Q: The target is the ATP-dependent Clp protease adapter protein ClpS from an unclassified Pseudanabaena.

Target sequence: MSTETIERTSTVRKIAPRYRVLLHNDEYNSMEHVVETLMQVVNGLTQPQAVDIMMEAHTNGCALVITCVMEHAEFYCEGLQSKGLTSTIEPES

Starting nanobody, numbered sequentially: QVQLQESGGGLVQAGGSLRLSCAASGSISENLPVGWYRQAPGKQREFVAISNGGNSKFAGSVKGRFTISRDNAKNTVYLQMNSLEPEDTAVYYCNVEQNSADYWGQGTQVTVSA

A model of the two together, with the target as the first chain:
Amino acid sequence: MSTETIERTSTVRKIAPRYRVLLHNDEYNSMEHVVETLMQVVNGLTQPQAVDIMMEAHTNGCALVITCVMEHAEFYCEGLQSKGLTSTIEPES
Amino acid sequence: QVQLQESGGGLVQAGGSLRLSCAASGSISENLPVGWYRQAPGKQREFVAISNGGNSKFAGSVKGRFTISRDNAKNTVYLQMNSLEPEDTAVYYCNVEQNSADYWGQGTQVTVSA
């Protein structure tokens, strides 16, 4: 039995591997710019969430922004990079 | 909670055009990225395009021929496909990621005859 409780599109979901979008600490961007950019690029982040991500990157060197399929992850990563932030993606597994 | 329905596929001669629609039931934020993918018989699914309304990215094989537009009032994203080639024949799917979940439509068949 599949453990994925998949609706009408379930057969497609399982063949799209997921990627983590990471934000890395940098010394060039203000905390305000980082938070503002996260909210603009990554749909759905609230200001408290963006602050938490920025603080984690600042404190620990790296923070998870979002996990999604590769092309969405690339799209987010490129969006963050276009605003001067340091971002990468990596496979979830 | 988001359900996607593609439409607009069909049979078209090479050089022709089609516009695919991806209608969402449920709310999508106006800047949520919507992706388009396709799968030809016997091939792996491939990326076609992604857009959040302000920025777009296209696979190299379709760049310059396909465009994306969005009607937020109808929760619908459109893929305009011009200068179609037989190699564009595939089932086309749209996709969103929202609330930590991936949502995919059931697909619409596009067939381009020589």

All structures and outcomes here are computed, not measured.

In the binder's CDR2, Ser51 grazes target Phe75. True or false: p.Ser51Tyr is predicted to outperform the starting design.

A: False, it should underperform, so the start remains the template. No reliable pose emerges, perhaps because there is little room for a ring.

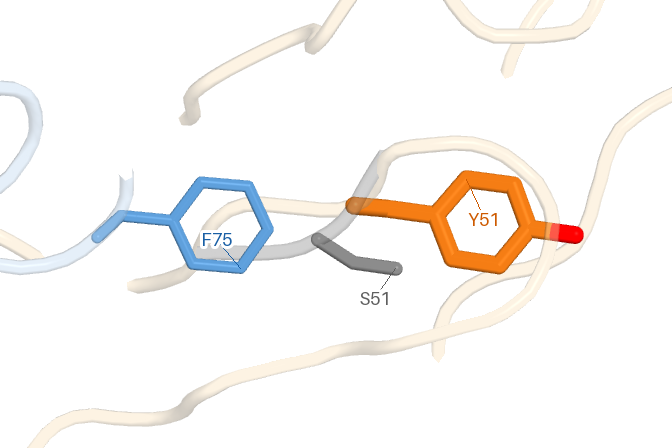
The p.Ser51Tyr replacement near Phe75, with the old side chain gray, the new one orange and target residues blue. These views use one predicted model apiece and draw its polar contacts as dashes; the description keeps to bonds found in a majority of the models.

Q: Binder Gly54, also in CDR2, has no steady target contact. Could p.Gly54Glu weaken the interaction?

A: Unlikely; predicted binding is far stronger, and this mutant becomes the template. Glu54 makes no steady contact either. Elsewhere, binder Glu97 gains packing against target Ile66 and a hydrogen bond to Tyr76, but loses one to the Val69 backbone. Replacing a flexible glycine may steady the loop, though the contacts do not clearly explain the gain.

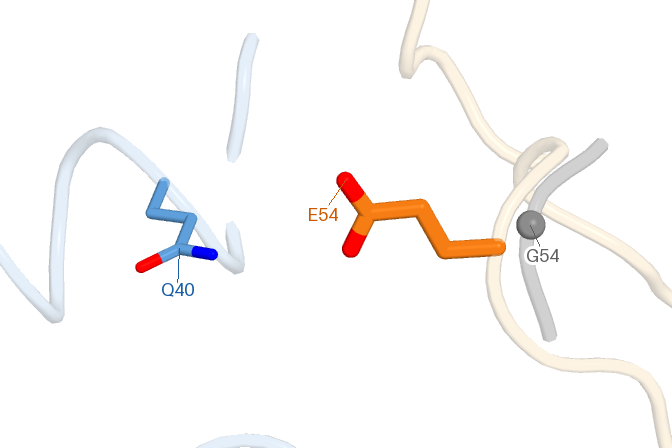
The p.Gly54Glu replacement with target Gln40.

Q: Next door, binder Asn55 rests against Phe75 in a target helix. Is p.Asn55Arg predicted to strengthen or weaken binding?

A: To strengthen it, and the replacement is kept. Arg55 still lies against Phe75 and adds a hydrogen bond to its backbone, probably because a long chain with a polar tip can do both. This comes despite lost hydrogen bonds from binder Glu97 and Ser100 to target Tyr76 and Thr67, respectively.

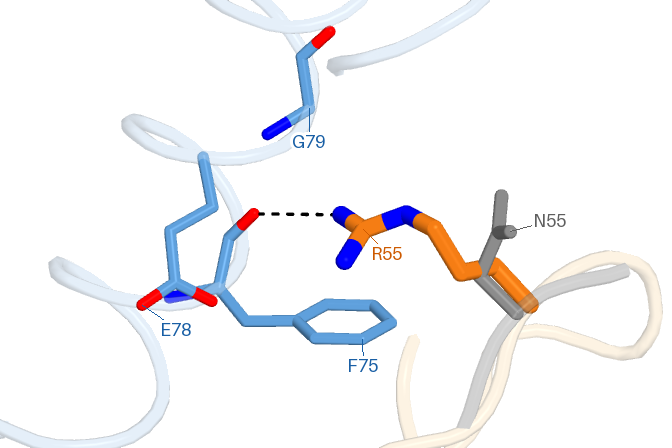
The p.Asn55Arg replacement with target Phe75, Glu78 and Gly79.

Q: Lys57 in CDR2 forms salt bridges with target Glu74 and Glu78 and touches Phe75. Does p.Lys57Arg represent an improvement?

A: No; predicted binding is neither better nor worse, so lysine stays. Arginine keeps both bridges without the Phe75 packing, suggesting that either positive side chain serves this acidic pair.

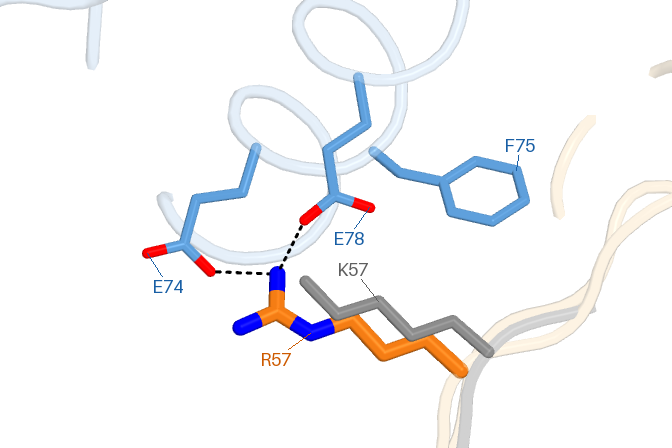
The p.Lys57Arg replacement with target Glu74, Phe75 and Glu78.

Q: Binder Arg55 holds target Phe75 by both ring and backbone. What happens to binding with p.Arg55Phe?

A: It likely drops sharply. Phe55 meets target Val41, Phe75 and Lys83, while binder Asn31 and Asn52 pick up contacts with target Asn43 and Val41, respectively. However, the hydrogen bond to Phe75 disappears, as does binder Lys57's bridge to target Glu74. The added contacts apparently cannot repay those losses.

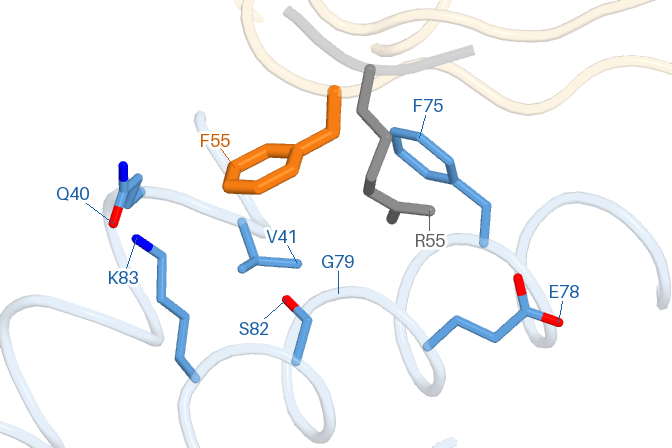
The p.Arg55Phe replacement with target Val41, Phe75 and Lys83.

Q: With p.Arg55Ile at that same Phe75 contact, would the binder hold on more firmly?

A: No, far less firmly in the prediction, with no dependable pose. Isoleucine lacks arginine's reach and hydrogen-bonding tip, which may be why.

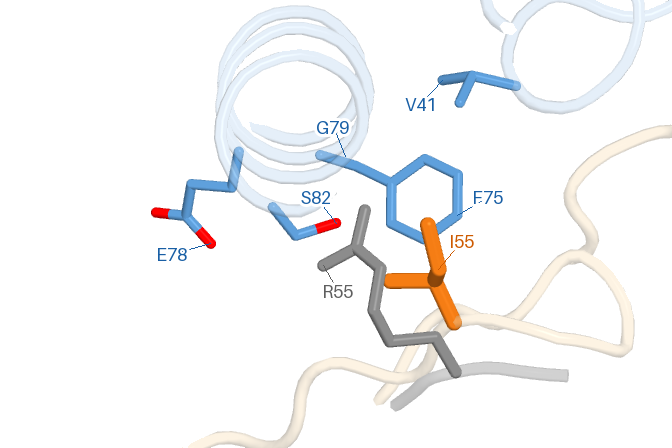
The p.Arg55Ile replacement with target Phe75, Glu78 and Gly79.

Q: Ser56 in CDR2 only brushes target Phe75. True or false: p.Ser56Ala is predicted to outperform the template.

A: False, the two should tie, and serine stays. The pose shifts and Ala56 has no steady contact, so the hydroxyl seems to contribute little.

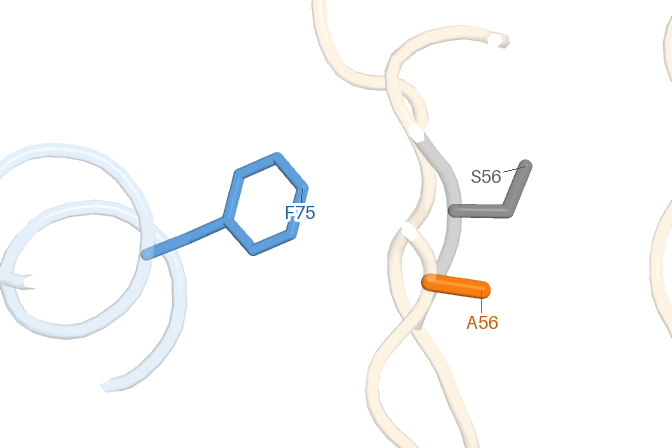
The p.Ser56Ala replacement with target Phe75.

Q: In the template, Asp102 of CDR3 just skims target Arg18, Cys68 and Val69. Could p.Asp102Arg weaken the interaction?

A: Yes, it likely weakens it. The binder shifts, Arg102 settles against Val69, and binder Glu97 regains its hydrogen bond to that residue's backbone. Placing a positive charge near target Arg18 may outweigh both gains.

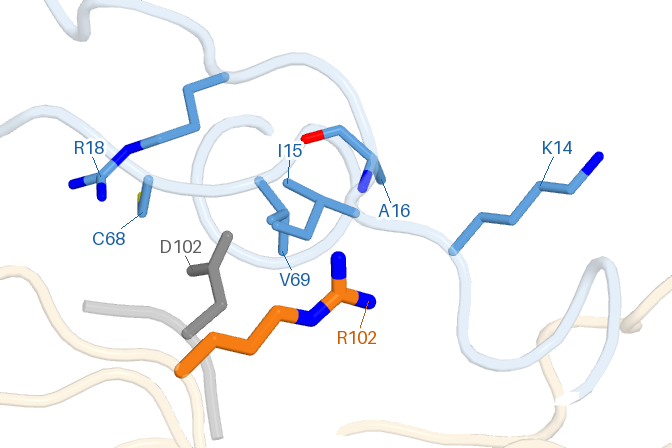
The p.Asp102Arg replacement with target Arg18, Cys68 and Val69.

Q: Ile50 in CDR2 sits against target His72 and Phe75. Is p.Ile50Lys predicted to strengthen or weaken binding?

A: To weaken it greatly, leaving no convincing pose. Putting a charge where a nonpolar side chain meets two rings is probably costly.

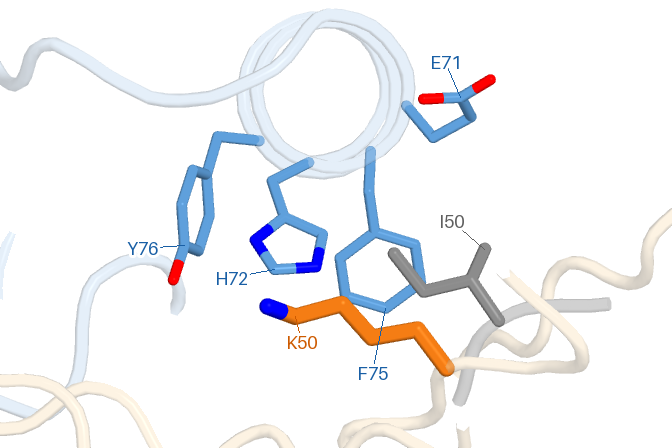
The p.Ile50Lys replacement with target His72 and Phe75.

Q: Returning to binder Arg55 and its hold on target Phe75, is p.Arg55Val an improvement?

A: No, a large predicted regression. Valine touches target Phe75 and Gly79 but offers no side-chain hydrogen bond. Binder Tyr37 also loses its bond to target Glu71, and binder Lys57 its bridge to Glu74, so the damage appears to spread along the helix.

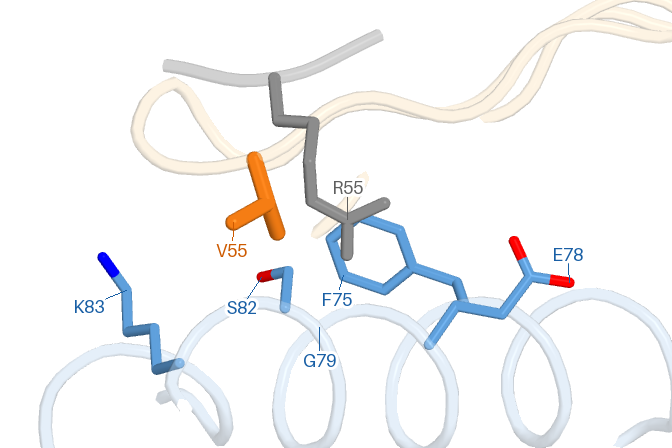
The p.Arg55Val replacement with target Phe75 and Gly79.

Q: What happens when p.Arg55Tyr replaces the same Phe75-binding arginine?

A: Predicted binding falls steeply, and no trustworthy pose is found. Tyrosine can donate a hydrogen bond, but its rigid ring presumably cannot position the donor as arginine's flexible chain does.

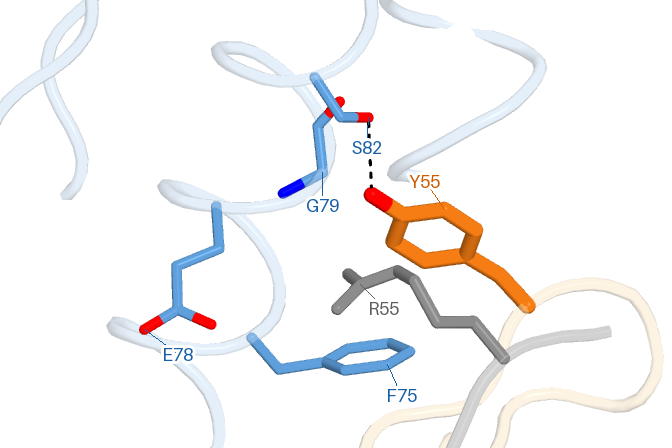
The p.Arg55Tyr replacement with target Phe75, Glu78 and Gly79.

Q: Binder Ile50 touches the rings of target His72 and Phe75. Would p.Ile50Phe give a firmer hold?

A: No, a much looser one is expected, with no settled pose. Since both lysine and phenylalanine fare badly, this spot probably needs a compact shape as well as nonpolar character.

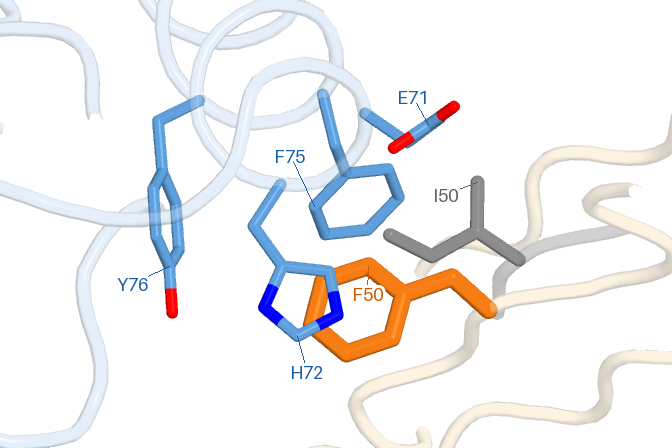
The p.Ile50Phe replacement with target His72 and Phe75.

Q: Asn52 in CDR2 also leans on target Phe75. True or false: p.Asn52Val is predicted to outperform the template.

A: False, it should underperform badly. With no reliable pose the cause is uncertain, but branched valine may disturb a loop shape that asparagine supports.

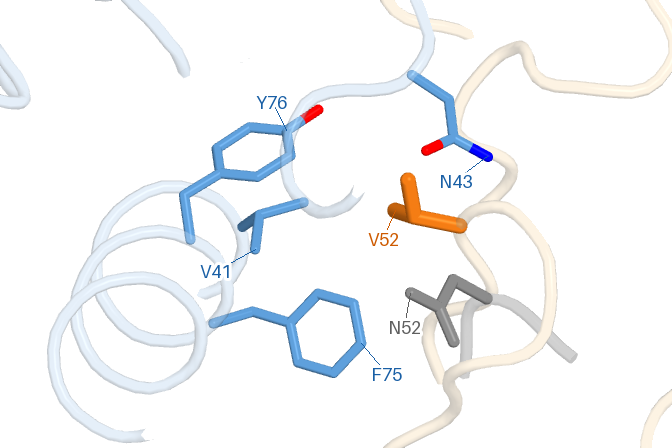
The p.Asn52Val replacement with target Phe75 and Tyr76.

Q: Gly35 in CDR1 makes only faint contact with target His72. Could p.Gly35Arg weaken the interaction?

A: Yes, a severe weakening is predicted. Arg35 hydrogen-bonds to target His72 and Tyr76, but the pose moves. Binder Tyr37 leaves target Glu71 for His72, and binder Asn95 loses its bond to His72. The bulky newcomer seems to displace an arrangement that already fits, despite an added contact between binder Lys57 and target Glu74.

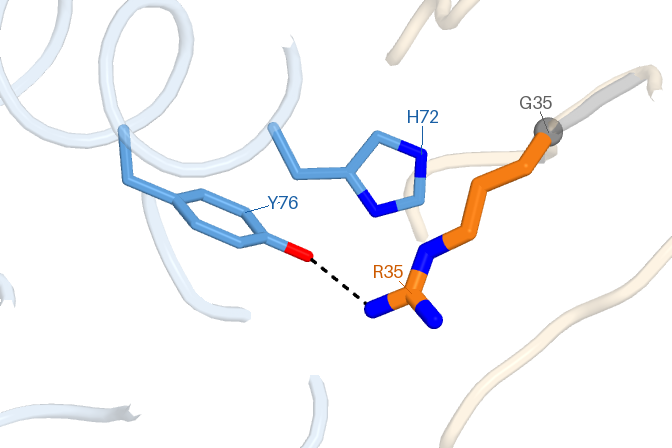
The p.Gly35Arg replacement with target His72 and Tyr76, with the old binder laid onto the new pose.

Q: Leu32 in CDR1 rests on Asn43 in a target loop. Is p.Leu32Ala predicted to strengthen or weaken binding?

A: To weaken it. Alanine hardly reaches Asn43, which suggests that leucine's length supplies useful packing.

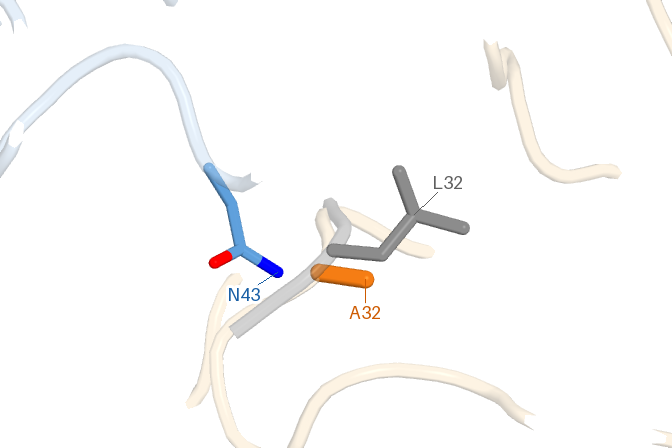
The p.Leu32Ala replacement with target Asn43.

Q: Binder Asp102 lies loosely beside target Arg18, Cys68 and Val69. Does p.Asp102Lys represent an improvement?

A: No, a major predicted regression. The pose shifts, and lysine merely brushes target Ala16 and Val69. Like arginine, it brings positive charge near target Arg18, and it offers less packing in compensation, which may explain the larger loss.

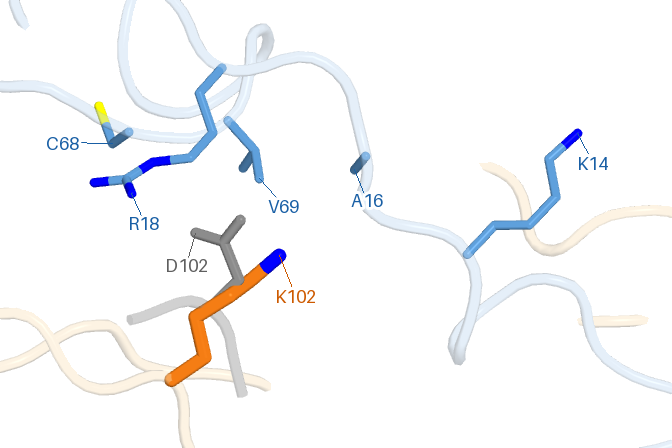
The p.Asp102Lys replacement with target Ala16, Arg18 and Val69.

Q: What happens to binding with p.Asp102Leu, at that same light contact with target Arg18, Cys68 and Val69?

A: It likely goes up, and this mutant becomes the template. In a shifted pose, Leu102 packs against Val69 on a target strand, and binder Glu97 recovers its hydrogen bond to the Val69 backbone. Arginine at 102 gave both contacts too, so leucine's advantage is plausibly that it provides them without a positive charge.

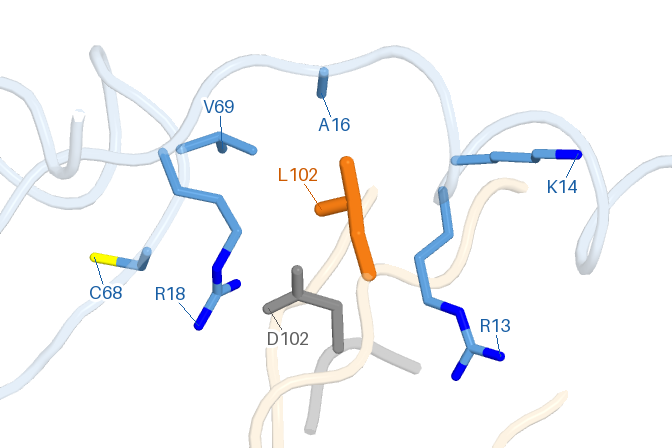
The p.Asp102Leu replacement with target Arg18, Cys68 and Val69.

Q: Pro33 in CDR1 nestles against target Phe75 and Tyr76. Would p.Pro33Leu give a firmer hold?

A: No, a far weaker one is predicted. Leucine touches both rings plus target His72, but the binder shifts. Its Asn95 loses the bond to His72, and its Glu97 bonds there instead, giving up target Arg18 and the Val69 backbone. Proline's compact, rigid ring probably helps preserve that network.

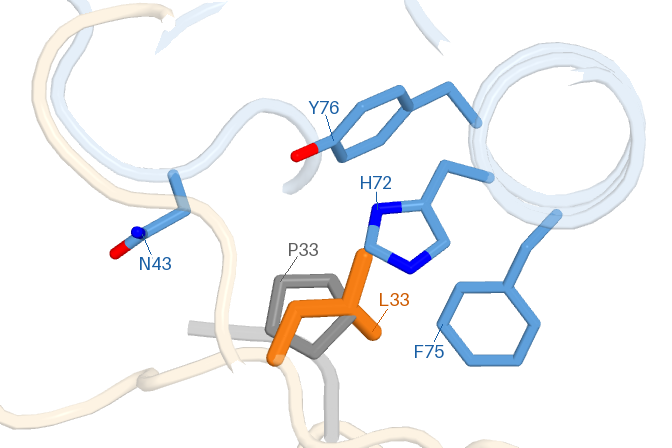
The p.Pro33Leu replacement with target His72, Phe75 and Tyr76.

Q: Ser100 in CDR3 grazes target Arg18. True or false: p.Ser100Glu is predicted to outperform the template.

A: False, they should tie, so serine stays. Glutamate also only grazes Arg18 and forms no salt bridge; a nearby opposite charge is apparently not enough.

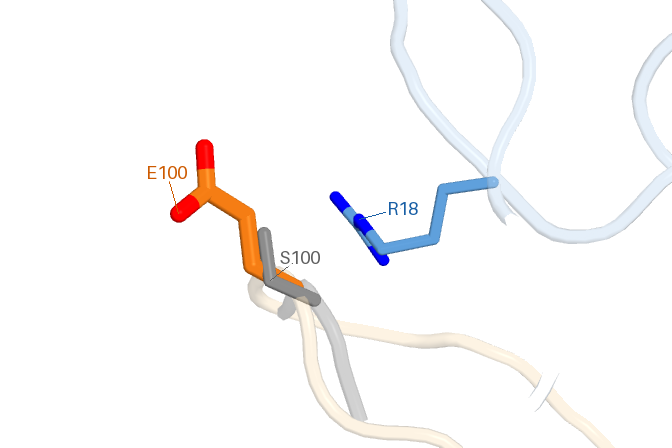
The p.Ser100Glu replacement with target Arg18.

Q: Which design comes out best overall?

A: The p.Gly54Glu/p.Asn55Arg/p.Asp102Leu mutant, which has a confidently modelled interface and is predicted to bind far better than the start.

Final sequence: QVQLQESGGGLVQAGGSLRLSCAASGSISENLPVGWYRQAPGKQREFVAISNGERSKFAGSVKGRFTISRDNAKNTVYLQMNSLEPEDTAVYYCNVEQNSALYWGQGTQVTVSA

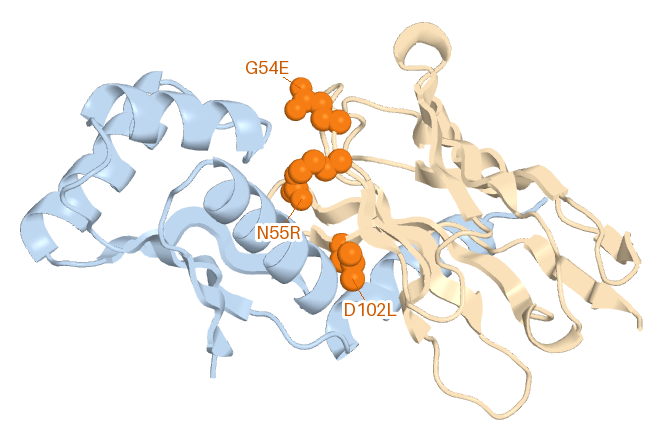
The whole final complex, with the target pale blue, the binder pale orange and side chains that differ from the start as orange spheres.

Q: What does this target want from a binder?

A: The predictions favor a close fit around the target helix carrying Phe75. Binder Pro33, Ile50 and Asn52 supply compact packing there, while Arg55 combines packing with a backbone hydrogen bond. Lysine or arginine at binder 57 pairs with target Glu74 and Glu78. Binder Tyr37 and Phe47 meet target Glu71, and binder Asn95 hydrogen-bonds to target His72.

On the flanks, the predictions favor binder Leu32 against target Asn43, and uncharged Leu102 against target Val69, with binder Glu97 linking target Arg18 and the Val69 backbone. Glutamate at binder 54 brings a large predicted gain without a steady contact of its own.

The binder replacements they disfavor are added bulk at 33, 35, 50 or 51, valine at 52, aromatic or branched nonpolar side chains at 55, alanine at 32, and positive charge at 50 or 102. New contacts appear to be a poor trade when they break the existing polar bonds.